# Fitting a minibinder to a Flammeovirga YHS domain

How does a small protein grip a surface that is oily in one place and charged right beside it? At this site on a YHS domain-containing protein from Flammeovirga, a loop bearing two adjacent phenylalanines lies among acidic side chains, lysines and tyrosines. A binder has to cover the rings without stranding a charge away from water or a partner.

The target sequence: MQLKSYFFILFLFTSLVSYSQSSKEFNIDKNNVAVGGYDVISYTEGNVEEGSKEYTSSFQGVDYYFTSKEHADKFLSQPQKYIPAYGGWCAYAMADKGEKVDVNYETYVIQNGRLMLFYNKFFSNTYEDWQEEGPDKLEKVADKNWLKIIN

The starting binder, 67 residues with three helices: QSRRRRRAFRRFINRLRAAGVDDERLRDLEKAFEIAMEAMENGEVDPRDFRDADDLQRFYRRFAREQ

In silico complex, binder last:
Amino acid sequence: MQLKSYFFILFLFTSLVSYSQSSKEFNIDKNNVAVGGYDVISYTEGNVEEGSKEYTSSFQGVDYYFTSKEHADKFLSQPQKYIPAYGGWCAYAMADKGEKVDVNYETYVIQNGRLMLFYNKFFSNTYEDWQEEGPDKLEKVADKNWLKIIN
Amino acid sequence: QSRRRRRAFRRFINRLRAAGVDDERLRDLEKAFEIAMEAMENGEVDPRDFRDADDLQRFYRRFAREQ
């Protein structure tokens, strides 16, 4: 019996499980597309733009749509830089109650280099709540709550 | 938050008025909104339970039945 063979098999299984678990908590649609198909690079340029399936990059089992090949390639060079905070769930709801709440993809902020998205419907705009209640304080709370969800 | 929600709701009502929605309907929505605002202040409902005017009207009907 070779010890190296069992170690290789165990390593392979743990890698597959870890990969699957990290993607389960993200705000993705039935087609495994993140961010409602919006181009995450465009947000960093100050634009809110729906991407196209034609320009798709995949990272950790999740598909991201872009408006160009250039954006798709830029994402792949540093994917963690552009992936939205909290799996693309509402940052305010994550801070407030540790809950996954869907978002309006036009309601966003880039805060400390992170894309954050917010619920915004009818008379409730949670980005305004975020700004009023202290964005730096709420980010710390949202980070702690998100870690509880993904661990 | 209350001030911002009232402003957003007023804009919504003004758009409906401009679209020709009758005054009785608008007054019903305004009444439903004020009851919802009081319930939110009391912690009885979550503001995110109100995604559109239909949610607001359903809440108002429930409130009226329970009185």

All structures and outcomes here are computed, and none was measured. In each round, a script makes one or more swaps in the best design so far, the incumbent, and the variant is compared with it.

## Round 1

What happens with R5H/F50H/A53L, spread across helix 1, the loop after helix 2, and helix 3?

Prediction: Computed binding goes down sharply, and no reliable pose emerges. In the incumbent, binder R5 and F50 both rest against target F123, R5 also forms a salt bridge with target D129, and A53 grazes target F122. Histidine is less oily than phenylalanine and usually uncharged, so it may replace neither well, but the blame cannot be divided among the swaps.

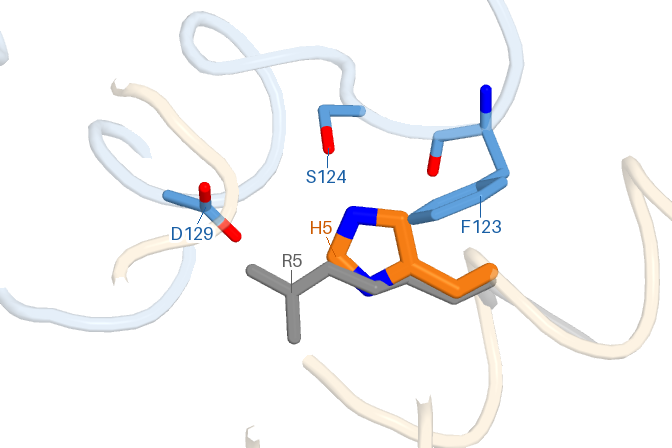
R5H near target F123, S124 and D129, with the old side chain gray, the new one orange and target residues blue. These views use one predicted model apiece and draw its polar contacts as dashes; a bond that most other predictions lack is treated as absent in the text.

## Round 2

Can leucine stand in for methionine in helix 2, as M40L?

Prediction: The variant is a far poorer predicted binder, with no dependable pose. Binder M40 lies against target F123. Both side chains are hydrophobic, so shape is the likely issue: slender, flexible methionine can reach where branched leucine may not.

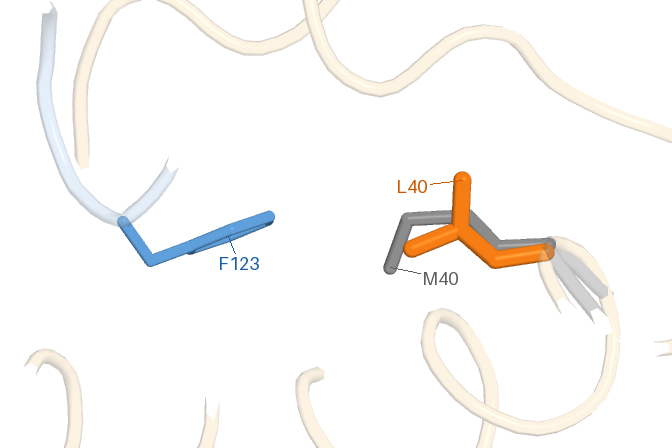
M40L beside target F123.

## Round 3

What does the extra methylene of D46E do in the binder's loop?

Prediction: The modelled interface improves, and this variant becomes the incumbent. E46 keeps the salt bridge to target K97. Nearby, binder R48 trades target D96 for E99 as its partner and escapes the like charge of K97. The longer acid may let the loop arrange its charges more comfortably.

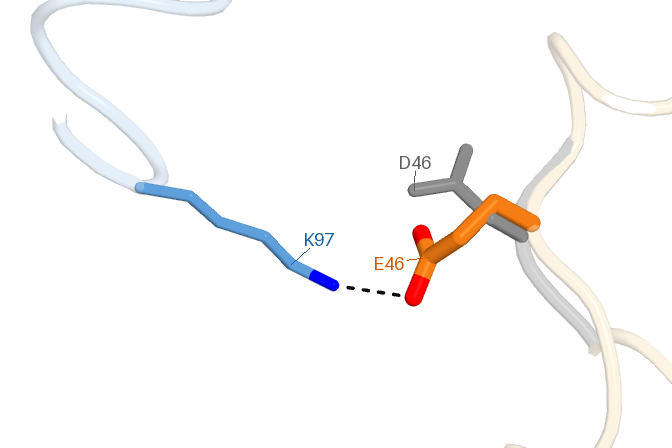
D46E beside target K97.

## Round 4

How does R5K/A53P fare, with lysine in helix 1 and proline in helix 3?

Prediction: It is predicted to bind much worse, without a trustworthy pose, and is dropped. Binder R5 had contacted target F123 and D129, while A53 only brushed F122. Lysine keeps the charge but offers fewer hydrogen bonds, and proline restricts the backbone. Either could matter in this sequence.

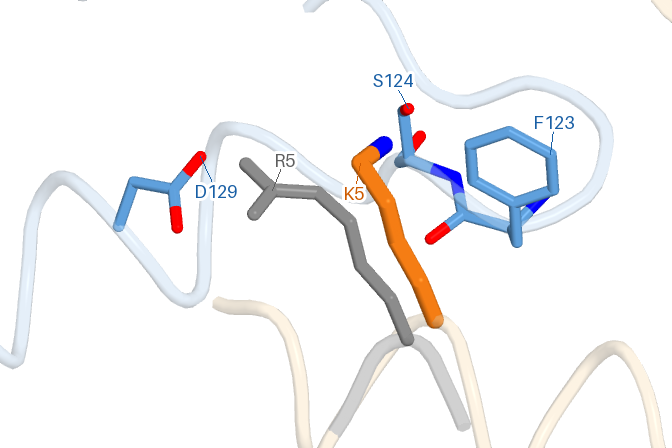
R5K near target F123, S124 and D129.

## Round 5

What follows from R4A/M40A, which shortens side chains in helices 1 and 2?

Prediction: The modelled interface deteriorates badly, leaving no credible pose. Binder R4 had formed salt bridges with target E128, D129 and E132, and M40 had helped cover F123. Alanine offers neither charge nor reach, so both losses plausibly contribute.

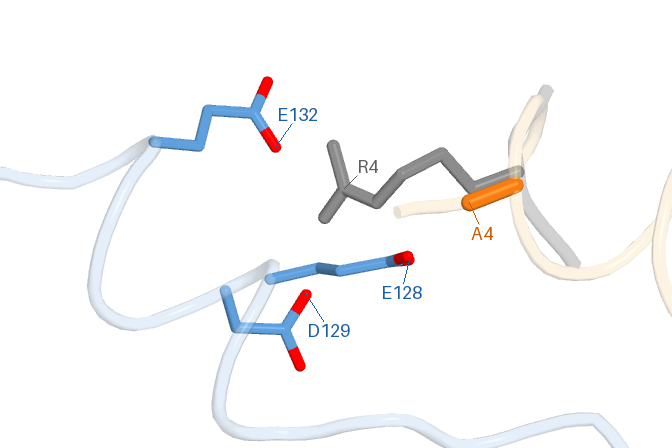
R4A near target E128, D129 and E132.

## Round 6

What if R5K/A53P comes with swaps in helices 2 and 3, as R5K/D28E/A53P/F63W?

Prediction: Computed binding goes up, and all four swaps are carried forward. Binder P53 now sits against target F122. K5 stays on F123 but lacks the bridge to D129, and binder P47 loses its backbone hydrogen bond to target S124.

Only D28E/F63W separates this variant from round 4, yet neither position makes lasting contact with the target. The contacts do not explain the reversal, though an effect on the binder's own fold is possible.

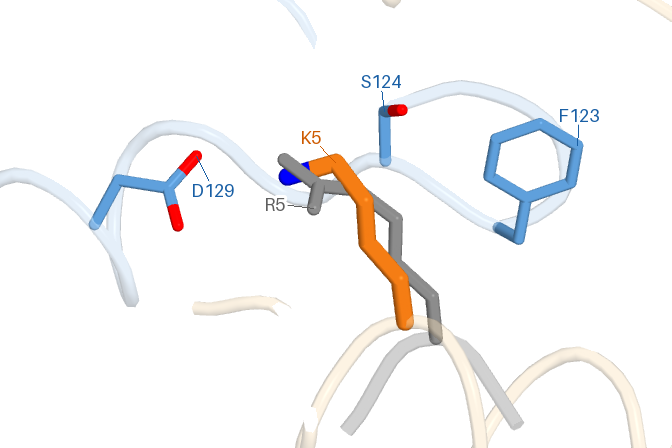
R5K with target F123, S124 and D129.

## Round 7

What comes of Q1M/F12Q, at the binder's N terminus and in helix 1?

Prediction: This is a better predicted binder and takes over as incumbent. M1 gives up the contact Q1 had with target D129. Q12 still lies against target F122, as F12 did, and adds a hydrogen bond to its backbone. Satisfying a polar group beside the ring could explain the gain, although neither swap is tested alone.

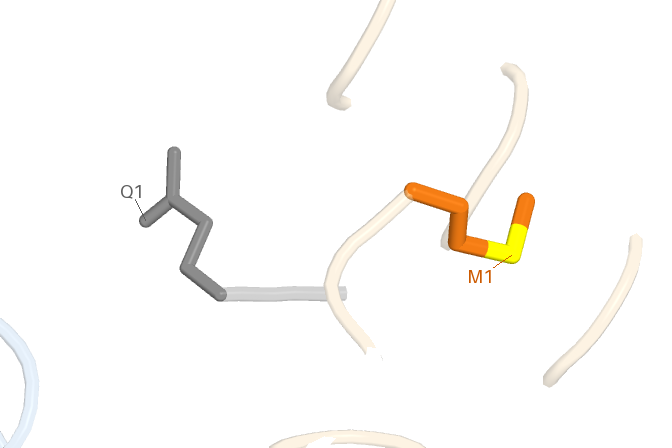
Q1M, with no target residue near enough to be drawn.

## Round 8

How does the binder's loop take R48Y, an aromatic ring in place of a positive charge?

Prediction: Computed binding drops steeply, and no pose is reliable. Binder R48 had bridged to target E99 while lying against V101 and Y119. Tyrosine cannot form that salt bridge, and in this version of the binder it apparently finds nothing to compensate.

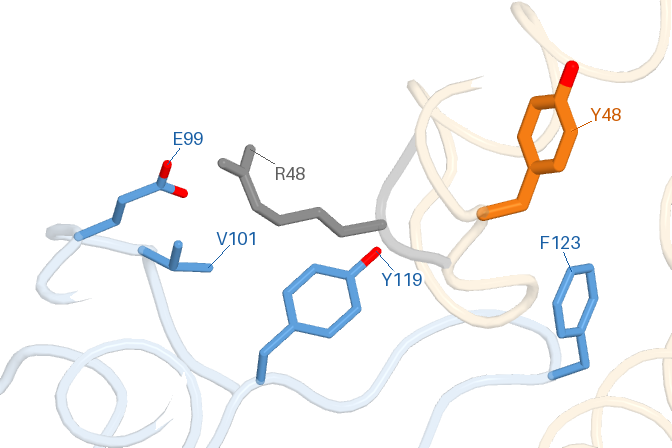
R48Y near target E99, V101, Y119 and F123.

## Round 9

What is the effect of R3E/A8G/E38T, in helices 1 and 2?

Prediction: The design is predicted to bind better, and the swaps stay. Binder positions 3 and 38 have no persistent target contact, and G8 merely skims target F123, which A8 had pressed against. However, binder R4 gains a salt bridge to target E133, and binder R7 gains bridges to E128 and E132. These indirect gains may outweigh the lost packing.

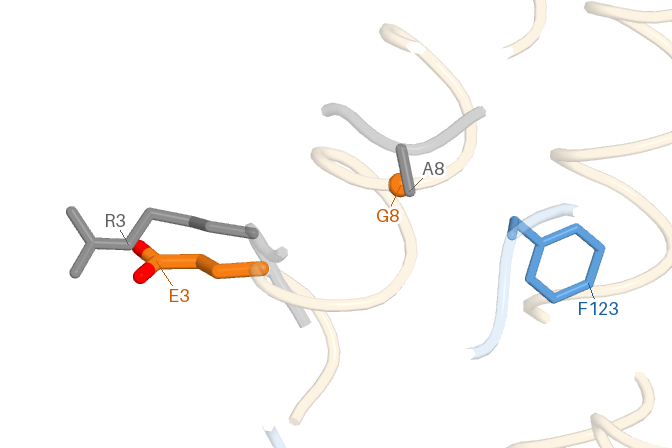
A8G and R3E, with target F123.

## Round 10

What about K5R/R48Y/R51P, which restores arginine in helix 1 and changes two loop positions?

Prediction: The modelled interface improves, giving a new incumbent. Binder Y48 nestles against target Y92, A93, V101 and Y119 and hydrogen-bonds to D96, a setting suited to a ring with a polar tip. R5 adds a hydrogen bond to target S124 and a bridge to D129, while binder R4 shifts from D129 and E133 toward E128. Binder E46 leans on target K97, though close to the like charge of D96.

P51, like R51, hardly meets the target. It may shape the loop to accommodate tyrosine, but K5R and the round 9 swaps also distinguish this variant from round 8.

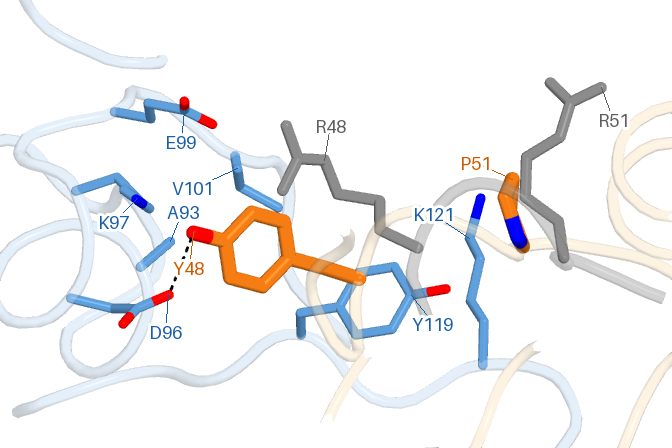
R48Y and R51P among target A93, D96, K97, E99, V101, Y119 and K121.

## Round 11

What does F50R do, bringing a positive charge into the same loop?

Prediction: The variant is predicted to bind far worse and has no convincing pose. Binder F50 had packed ring against ring with target F123. Arginine is costly to shield from water, and this lone swap suggests that the position needs a nonpolar partner for F123.

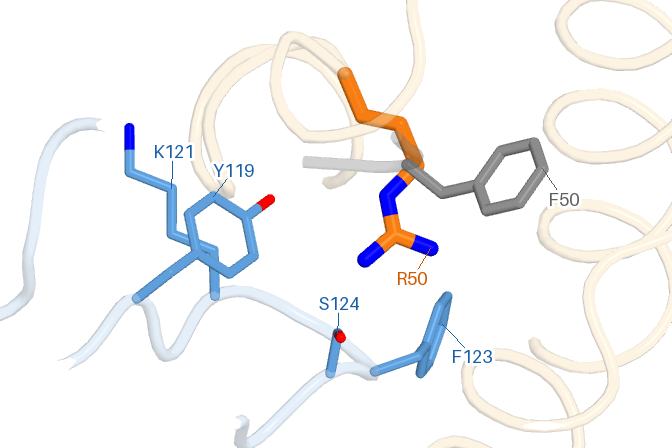
F50R near target Y119, K121, F123 and S124.

## Round 12

Where does R5K/D55A lead, with swaps in helices 1 and 3?

Prediction: Computed binding is essentially unchanged, so the incumbent stays. Binder K5 retains target F123 and D129 but loses the hydrogen bond to S124. Position 55 has no regular target contact with either side chain. Binder R4 trades its bridge to E128 for D129 and E133, and E46 eases away from target D96 and K97. These exchanges seem to balance.

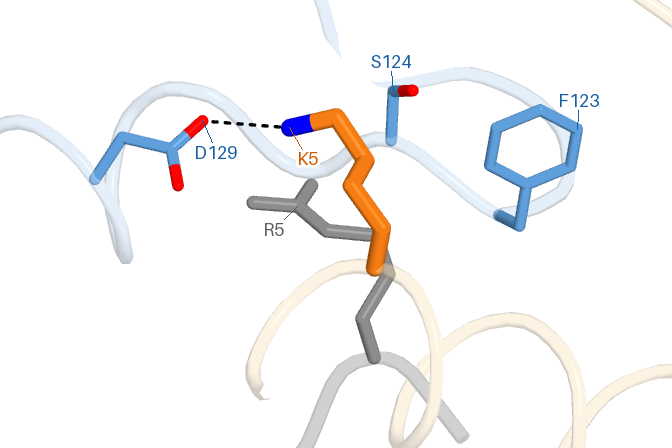
R5K alongside target F123, S124 and D129.

## Round 13

How does M1L/E46R/F50D/P51L fare, changing the N terminus and three loop positions?

Prediction: Computed binding goes down a long way, despite new contacts. Binder R46 pairs with target E99 instead of K97, and D50 leaves F123 for a bridge to K121. L51 moves against F123, while L1 loses the backbone hydrogen bond M1 made to target E132. Losing the F50 ring is a likely cause, given round 11, and the new salt bridges do not rescue the variant.

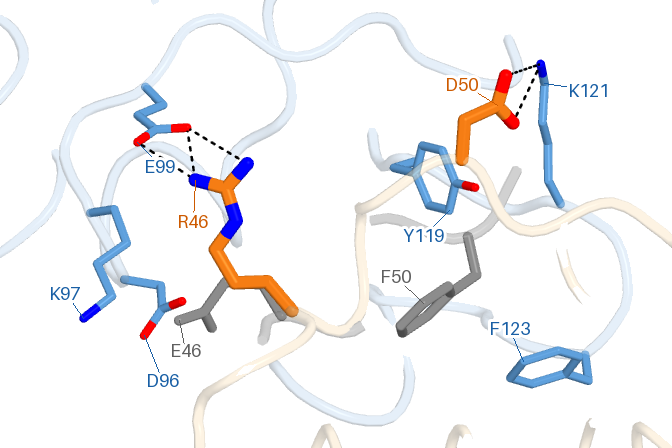
E46R and F50D among target D96, K97, E99, Y119, K121 and F123.

## Round 14

What happens when P51W puts a large ring in the binder's loop?

Prediction: The result is a much poorer predicted binder. W51 rests against target Y119, whereas P51 only brushed Y119, K121 and F122. The added contact does not explain the decline. Proline may be holding a useful loop shape, or tryptophan may be too bulky.

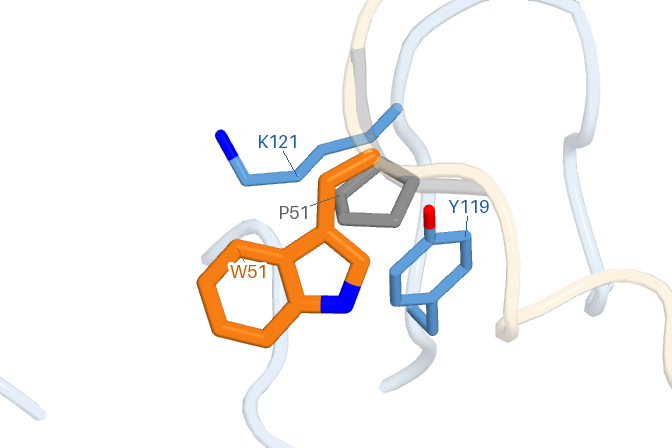
P51W near target Y119 and K121.

## Round 15

What does F9V/Q12W/Y48V make of helix 1 and the loop?

Prediction: The modelled interface deteriorates greatly, and the binder sits in a different pose. V9 still meets target F123, but W12 moves from F122 to F123 and lacks the backbone hydrogen bond of Q12. V48 only grazes target K121, abandoning the patch that Y48 covered. Removing polar anchors at both positions may be what lets the binder shift.

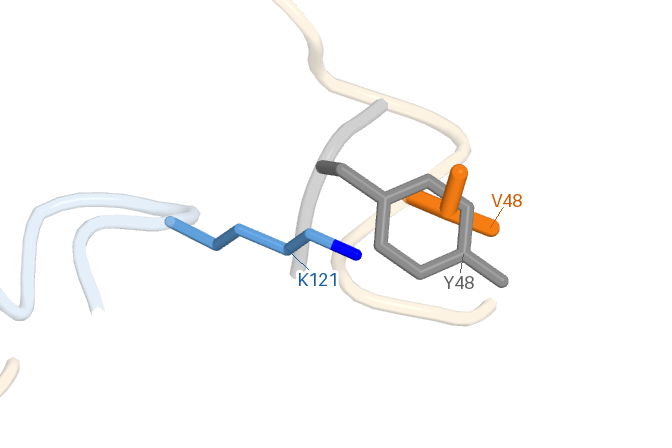
Y48V beside target K121.

## Round 16

What is the result of R5K/G8A, about a turn apart in helix 1?

Prediction: Computed binding goes up, and this variant replaces the incumbent. Binder A8 presses on target F123 again, and binder F9 gains contact with F122. K5 keeps F123 and D129 but gives up S124. Alanine adds a methyl group and favors a helix more than glycine does. Since R5K/D55A made little difference, G8A is the likelier contributor, though it is not isolated.

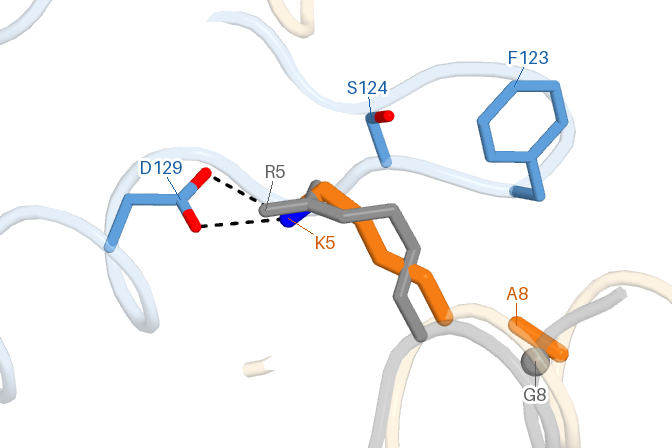
R5K and G8A with target F123, S124 and D129.

## Round 17

How does helix 1 respond to the branched, nonpolar side chains of R4I/Q12V?

Prediction: The variant is predicted to bind much worse, and no reliable pose is found. Binder R4 had bridged to target E128 and E132 and hydrogen-bonded to the E128 backbone, while Q12 bonded to the F122 backbone. Neither new side chain can do those jobs, and both are less favorable in a helix.

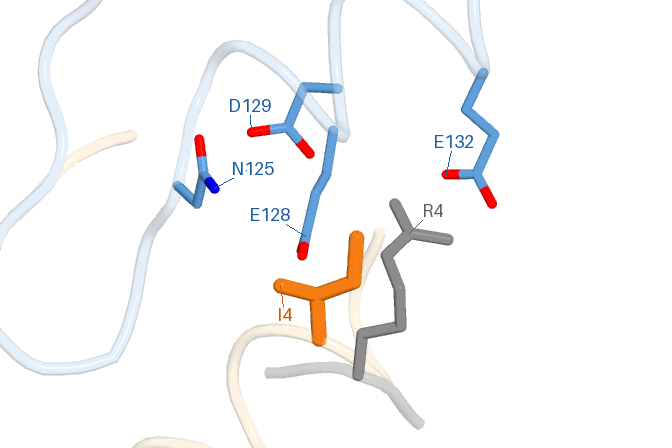
R4I near target N125, E128, D129 and E132.

## Round 18

What follows from K5H/P47L, in helix 1 and the loop?

Prediction: Computed binding falls substantially, and the incumbent remains. Binder H5 has a hydrogen bond to target D129 in place of the salt bridge and no longer covers F123. L47 touches target S124 but loses the backbone hydrogen bond to it and the contact with Y92. Binder Y48 also lets go of Y92 and D96, suggesting that P47 helps position its neighbor.

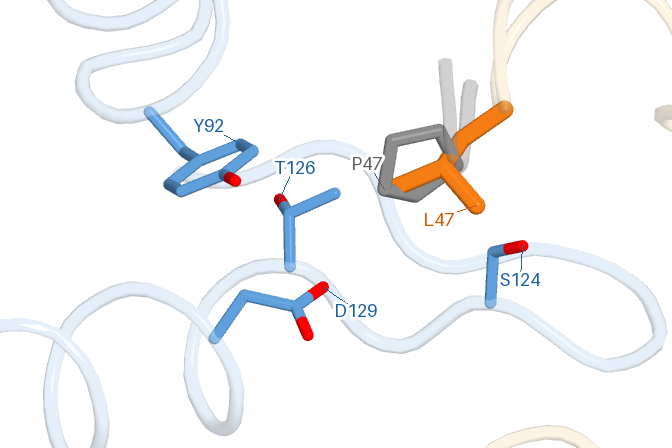
P47L near target Y92, S124, T126 and D129.

## What the target wants from a binder

The best design overall comes from round 16. It is a far better predicted binder than the start, with a confidently modelled interface.

Its sequence: MSERKRRAFRRQINRLRAAGVDDERLRELEKAFEIAMTAMENGEVEPYDFPDPDDLQRFYRRWAREQ

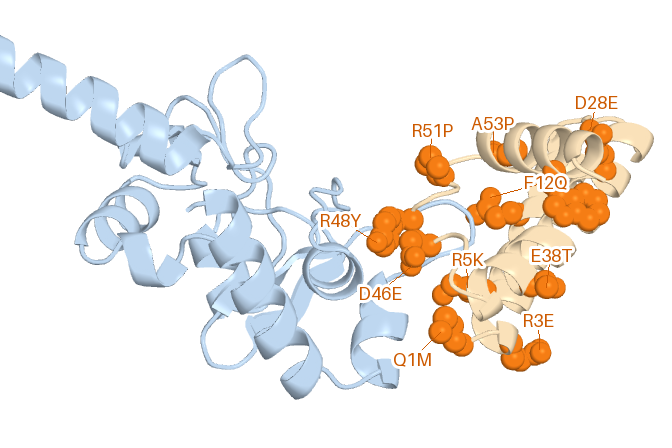
The final complex, with the target pale blue, the binder pale orange and side chains that differ from the start as orange spheres.

The predictions favor nonpolar cover for target F122 and F123. Binder A8, F9, F33, F50 and the stem of K5 surround F123, while F9, P53 and L56 meet F122. Glutamine at binder position 12 both touches F122 and bonds to its backbone. M40 is not among the final contacts, but even leucine is strongly disfavored there when tried early on.

Toward the target's acidic helix, the predictions favor long, positive side chains: binder R4 for E128 and E132, and lysine or arginine at position 5 for D129. In the binder's loop, they favor glutamate at 46 facing target K97, prolines at 47 and 51, and tyrosine at 48 on the Y92, A93, V101 and Y119 patch, within reach of D96.

The predictions argue against a charge at binder position 50 and tryptophan at 51. Histidine at 5 and nonpolar replacements for R4 or Q12 also look unpromising, though they appear only alongside other swaps. Finally, avoid judging a swap apart from its surroundings: R48Y and R5K/A53P each lower computed binding in one sequence and belong to a predicted improvement in another.